# Editing a minibinder against a Flavobacterium N-acetyltransferase domain

The starting design is an 82-residue minibinder that lays one strand along an exposed strand of its target, an N-acetyltransferase domain-containing protein from Flavobacterium.

Target: MRLSTTTSLSPAQKEHLLQLWNTEYPEKLRYATISGLEAYLNGLAQAEHHLIEEESGKILGWAVTFLRESGTWFAIILNHTIQKQGHGRILLNRIKARHRVLNGWVIDHDNDRKSDGTSYRSPLEFYRKEGFVACPELRLETPQLSALKITWEATAKV

Starting binder: MPRRRPFYRVRIRSANGTVVLQNTPSLQTEDDVKEAIDYNFDRATGPVTAELDADSEGLSPESRRSLERHIRRRLRRHRRRQ

Predicted structure:
Amino acid sequence: MRLSTTTSLSPAQKEHLLQLWNTEYPEKLRYATISGLEAYLNGLAQAEHHLIEEESGKILGWAVTFLRESGTWFAIILNHTIQKQGHGRILLNRIKARHRVLNGWVIDHDNDRKSDGTSYRSPLEFYRKEGFVACPELRLETPQLSALKITWEATAKV
Amino acid sequence: MPRRRPFYRVRIRSANGTVVLQNTPSLQTEDDVKEAIDYNFDRATGPVTAELDADSEGLSPESRRSLERHIRRRLRRHRRRQ
């Protein structure tokens, strides 16, 4: 597996990301075509992509940071085969090293299903263990997504 | 380059907290945002405020007016039901 950072995904990388996305996110968020994913990615200001890739080019992990509201936001997706093996922490530490504040939306329930019918488990406790704080009064609510705002701030060191 | 991708944020505030609607996987088009606004107003009880955030500068004037008009319509409907 190879860890890399890029500001622009190649066409092949976008296709591999689409496969990761449709496999690991809730089915309600899937993209039927690459065009949908590209539209989402094109809306991210100053995006930085961090990838865990197999030698084949298959993407097993993806983290993105981007600017919104003068702050840094992020998202992470891991293939289930590398989950709970420290790879989420590796990606998260990589983006923490580059930013003083990270903002995210996290699904805080287990009611969503992935495309294969298995449960999408909330990553909230993972983020709490990694130093994120929940913002319980800030929610993203749509017919497709119910999520809680989380934040992380770098500890000041002299 | 001064141009940025379209960006918007709608804030809907109630006694139970704030819902934020912004460019996310499920909110890519103006119609997606209007559907999400309706979803939240239909679920809201008690006093509600809502606004299109100042950070929506990448939004076309037409889209901004359309979203603002939609929010105003829903606020009026919600007040009548209170």

Binder T18 and V20 pair with the target backbone at E137 and R139. The following loop sets binder P25 against target W21 and Y40, while the first helix covers target E141 to P143. Binder F7, R9 and R11 gather around target E69. Every structure here, and every gain, loss or tie, is computed rather than measured. Each variant is built on the best design so far, called the reference.

## 1. L21->M, P25->I, E35->Q

This variant is predicted to bind far worse than the reference. Binder P25 rests on target aromatics, helical E35 leans on target P143, and strand residue L21 only grazes the surface. No reliable pose survives. Losing proline's rigidity may matter, though the edits cannot be separated.

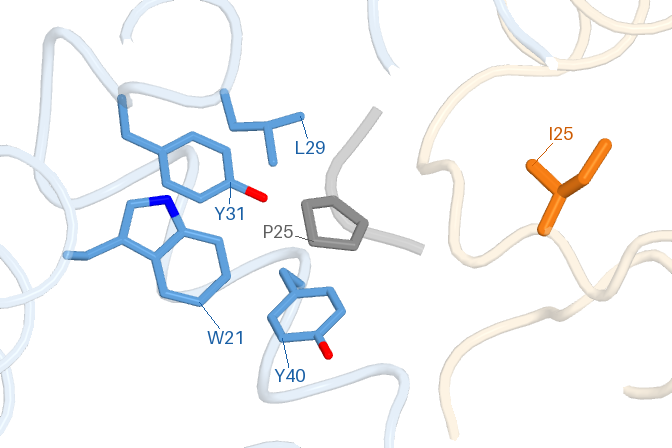
P25->I overlaid on the reference pose, with the old side chain gray, the new one orange, and target W21, L29, Y31 and Y40 blue. In every panel, a dashed line is a polar contact in that particular model; the text counts only contacts that most of the models share.

## 2. Q28->N, Y39->A

After these edits, the binder likely binds far more loosely. Its loop residue Q28 hydrogen-bonds to the backbone of target Y40, and its helical Y39 spans target E141 to P143. The variant cannot be placed with confidence; removing that broad ring is a plausible cause.

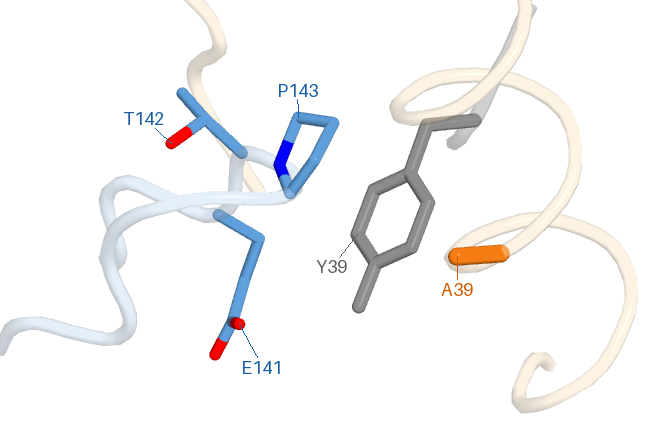
Y39->A beside target E141, T142 and P143.

## 3. F7->K, Q22->W, E35->W

Once these edits are made, predicted binding is far weaker. Binder F7 lies against target R68 and E69, with Q22 also against R68. The new pose is unresolved, but lysine could repel that arginine, and either tryptophan could crowd its site.

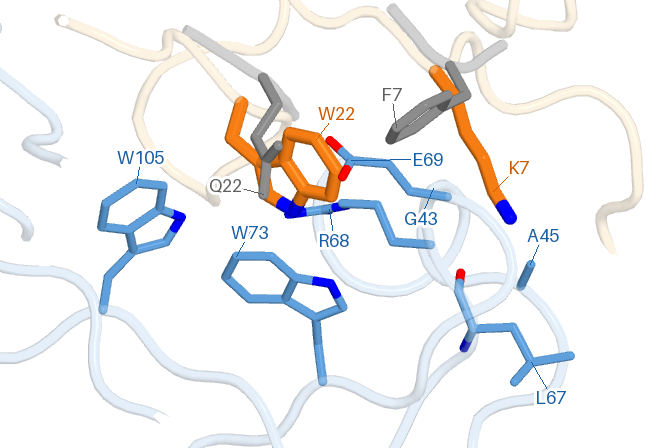
Q22->W and F7->K overlaid on the reference pose, near target R68, E69, W73 and W105.

## 4. D55->P

Should D55->P be made, recognition is expected to deteriorate sharply. Binder D55 sits near the like charge of target E69, yet replacing it with proline leaves no dependable pose. Perhaps proline distorts this loop, outweighing any relief of repulsion.

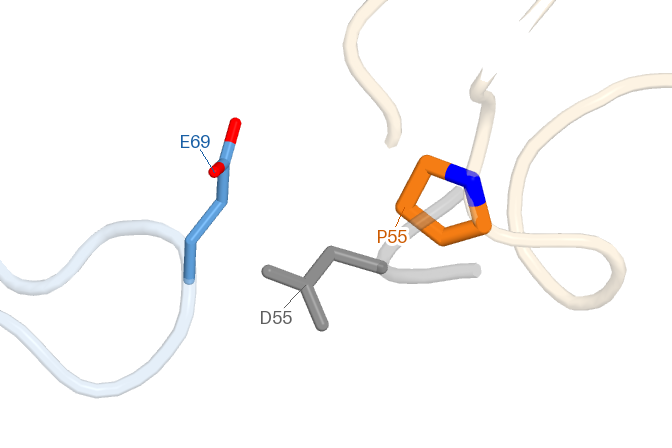
D55->P beside target E69.

## 5. A36->V

The predicted consequence of A36->V is weakened binding. Binder A36 sits where the helix meets target T142. The variant's placement is uncertain, but a branched valine probably needs more room, and it suits a helix less well.

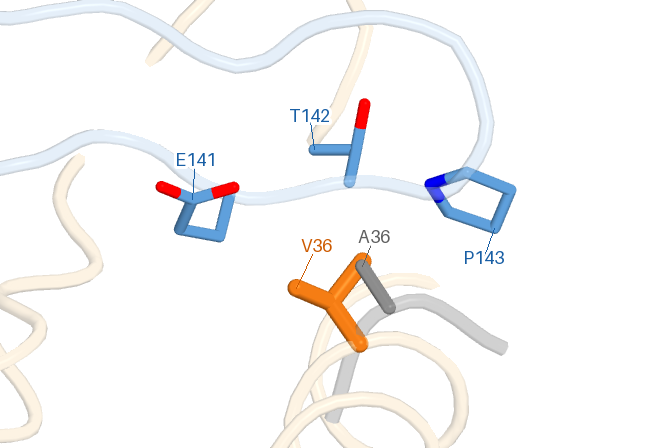
A36->V facing target E141, T142 and P143.

## 6. R5->P, Q28->N

Compared with the reference, this variant is predicted to bind better, and both edits carry forward. Binder P5 stays against target G43 but loses arginine's hydrogen bond to the N42 backbone. Binder N28 leaves target Y40 and merely brushes Y31. Lost contacts do not explain a gain; proline may steady the loop. Tolerance of N28 here also points toward Y39->A as the trouble in variant 2.

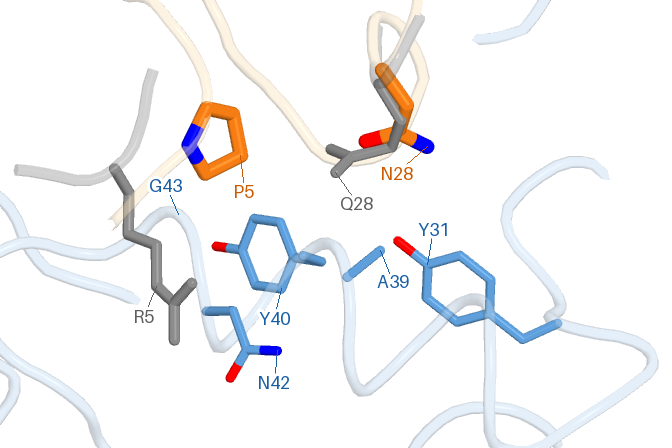
R5->P and Q28->N with target Y31, Y40, N42 and G43.

## 7. F7->V, L21->K, A36->E

After these edits, binding is likely much looser, and no convincing pose emerges. The binder loses its ring against target R68 and E69, and takes on charges at the marginal L21 and at A36, against target T142. Crowding at position 36 would fit the earlier valine result.

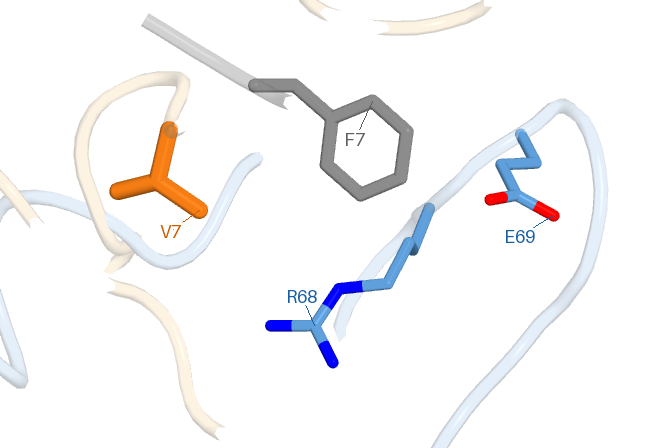
F7->V overlaid on the reference pose, beside target R68 and E69.

## 8. P5->G, N23->S

With these edits in place, the binder is expected to hold far more weakly. Its P5 touches target G43, and its N23 backbone hydrogen-bonds to target R68. Serine could keep such a bond, so looser loops may be responsible, but there is no trustworthy pose to check.

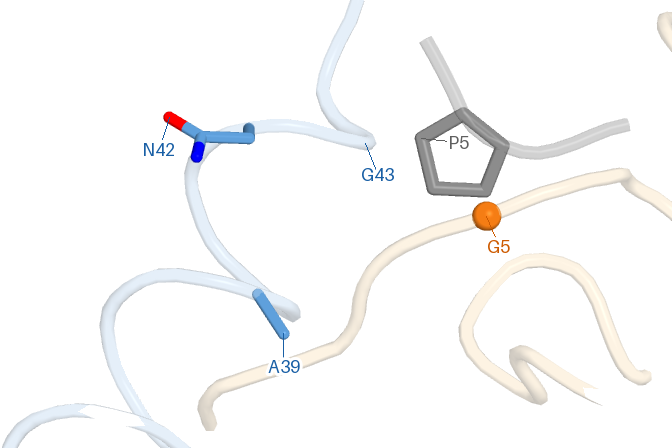
P5->G overlaid on the reference pose, near target A39, N42 and G43.

## 9. R4->V, R9->Y, L27->T

Should these edits be made, predicted recognition falls steeply. In the reference, binder R4 skims target N42, R9 forms a salt bridge with target E69, and L27 rests on target T142. The variant finds no clear placement, and no single loop edit can take the blame.

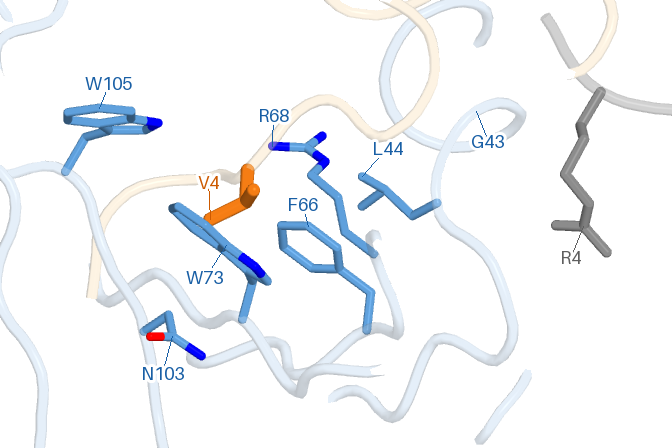
R4->V overlaid on the reference pose, with target G43, L44, R68 and W73.

## 10. E35->D

The computed consequence of E35->D is strengthened binding, making this the reference. The shorter helical side chain gives up target P143, while binder Q22 now settles against target R68. Any benefit seems indirect, perhaps a small shift in seating.

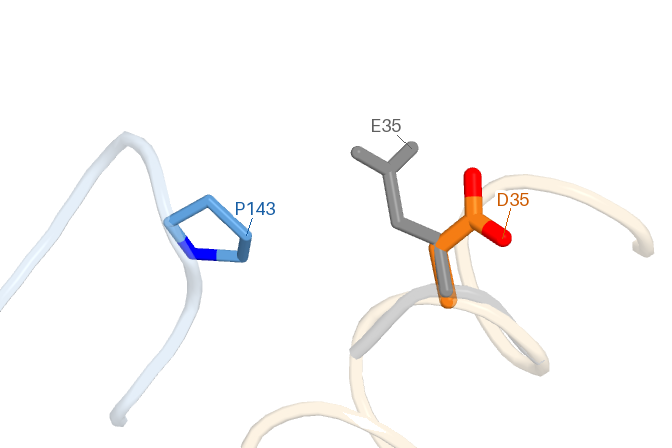
E35->D beside target P143.

## 11. R3->E

The R3->E variant is predicted to bind about as well as the reference, which stays unchanged. Neither side chain holds a steady contact with the target, presumably why this loop position tolerates a reversed charge.

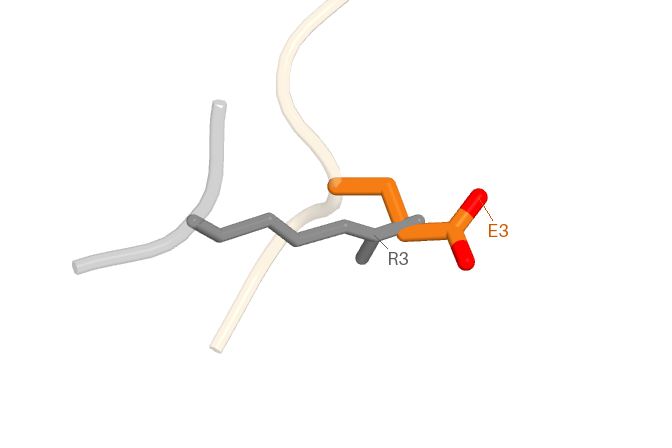
R3->E with the old binder overlaid on the new pose and no target residue near enough to draw.

## 12. R9->A, D35->E, D55->S

After these edits, the binder likely binds far tighter, and all three carry forward. Binder A9 surrenders the salt bridge to target E69, but binder R11 picks one up, and S55 hydrogen-bonds to E69 where D55 had no steady contact. Binder Q22 gains hydrogen bonds to target R68 and W105. The restored E35 makes no lasting contact, and binder L27 and R43 let go of target T142 and E141. A better arrangement around E69 plausibly drives the gain, although no edit is isolated.

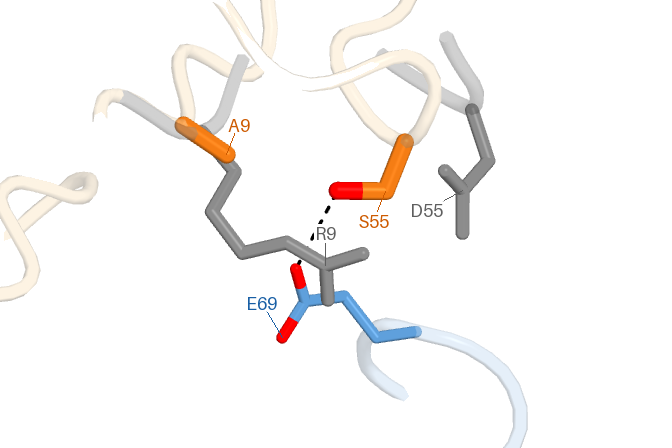
R9->A and D55->S around target E69.

## 13. V19->R, P25->H, S26->H

Once these edits are introduced, modelled binding is looser. On the binder's strand, R19 adds target R139 to its contact with E141. Binder H25 keeps target W21 but trades Y40 for Y25 and L29, while H26 moves from target Q144 to L29 and Y31. Binder T24 and A36 lose target L145 and T142, suggesting that the larger residues displace useful packing.

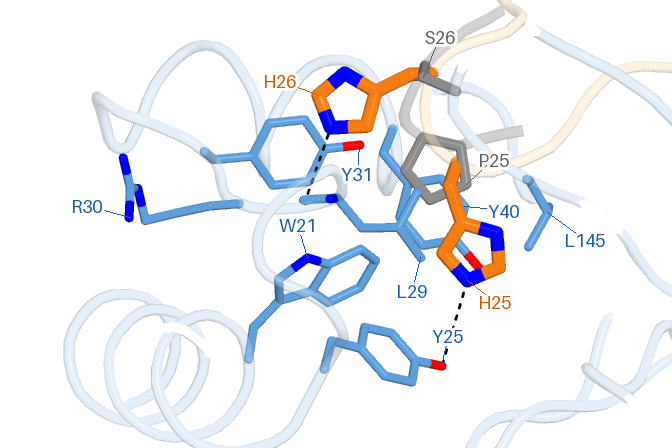
P25->H and S26->H among target W21, Y25, L29, Y31 and Y40.

## 14. P5->G, P25->V, N40->E

Should these edits be made, recognition is predicted to worsen greatly, with no settled pose. The binder loses prolines facing target G43 and the aromatic patch, plus the helical N40 amide that bonds to the backbone of target E141. Glutamate there could also be repelled by E141.

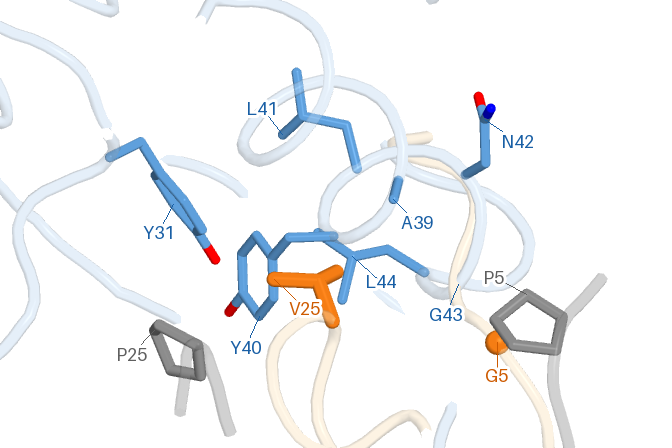
P25->V and P5->G overlaid on the reference pose, near target Y31, Y40, N42 and G43.

## 15. R11->Y, L21->E, S26->V

The expected consequence of these edits is greatly weakened binding. On the first strand, binder Y11 replaces the salt bridge to target E69 with a hydrogen bond. Binder E21 still only grazes the target, but brings an acid near its E141. Binder V26 adds packing against target L29 and L145, while Q22 loses target R68 and its packing on W105. The losses apparently outweigh the extra hydrophobic contact.

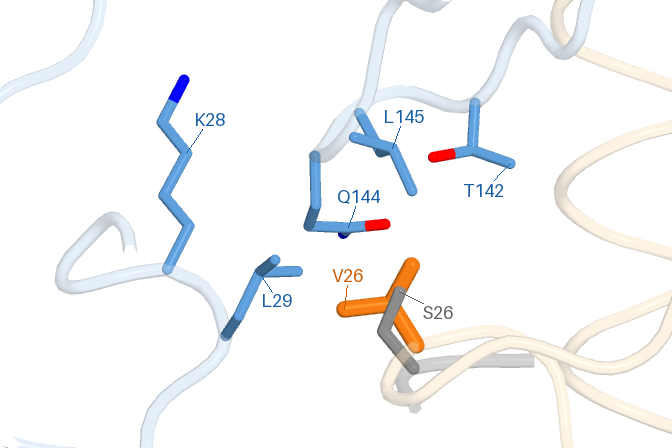
S26->V near target L29, Q144 and L145.

## 16. Q22->L, Y39->R

Against the reference, this variant's predicted binding is far worse, and its pose is indeterminate. Leucine cannot reproduce binder Q22's hydrogen bonds to target R68, E69 and W105, and arginine lacks the ring that binder Y39 lays over target E141 to P143. Either loss could suffice.

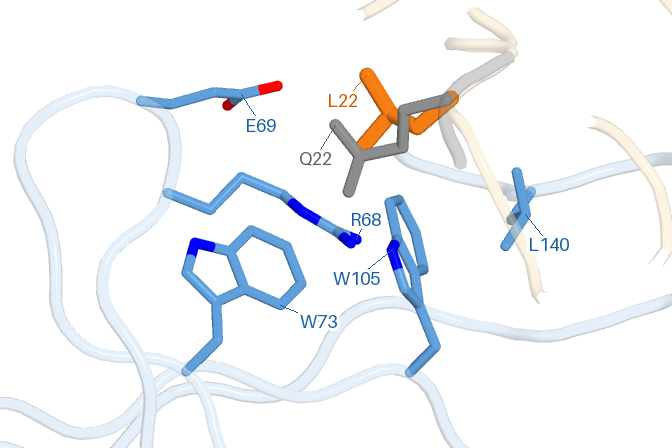
Q22->L among target R68, E69, W73, W105 and L140.

## What this target wants

The best design is variant 12, predicted to bind far better than the start. It carries R5->P, R9->A, Q28->N and D55->S.

Final binder: MPRRPPFYAVRIRSANGTVVLQNTPSLNTEDDVKEAIDYNFDRATGPVTAELDASSEGLSPESRRSLERHIRRRLRRHRRRQ

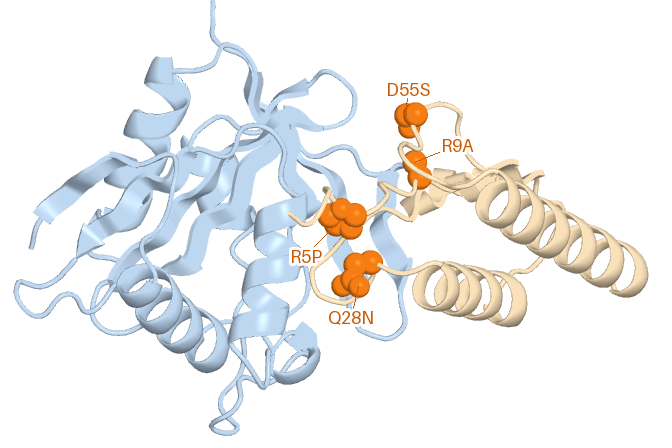
The final complex, with the target pale blue, the binder pale orange and side chains changed from the start as orange spheres.

The predictions favor a binder that pairs T18 and V20 with the target backbone at E137 and R139, then offers a polar Q22 to target R68, E69 and W105 and a compact P25 to target W21, Y31 and Y40. Against target E141 to P143, the favored helix has a small A36, an aromatic Y39 and an N40 amide. Target E69 is best served by the binder's aromatic F7, basic R11 and small polar S55, with alanine at 9, while binder P5 rests on target N42 and G43. Most of these preferences are inferred from contacts and combined edits.

Single edits argue against valine at binder position 36 and proline at 55. Less directly, the predictions discourage replacing P25, Q22, Y39 or F7, putting glycine at 5, and adding contacts at the expense of existing packing.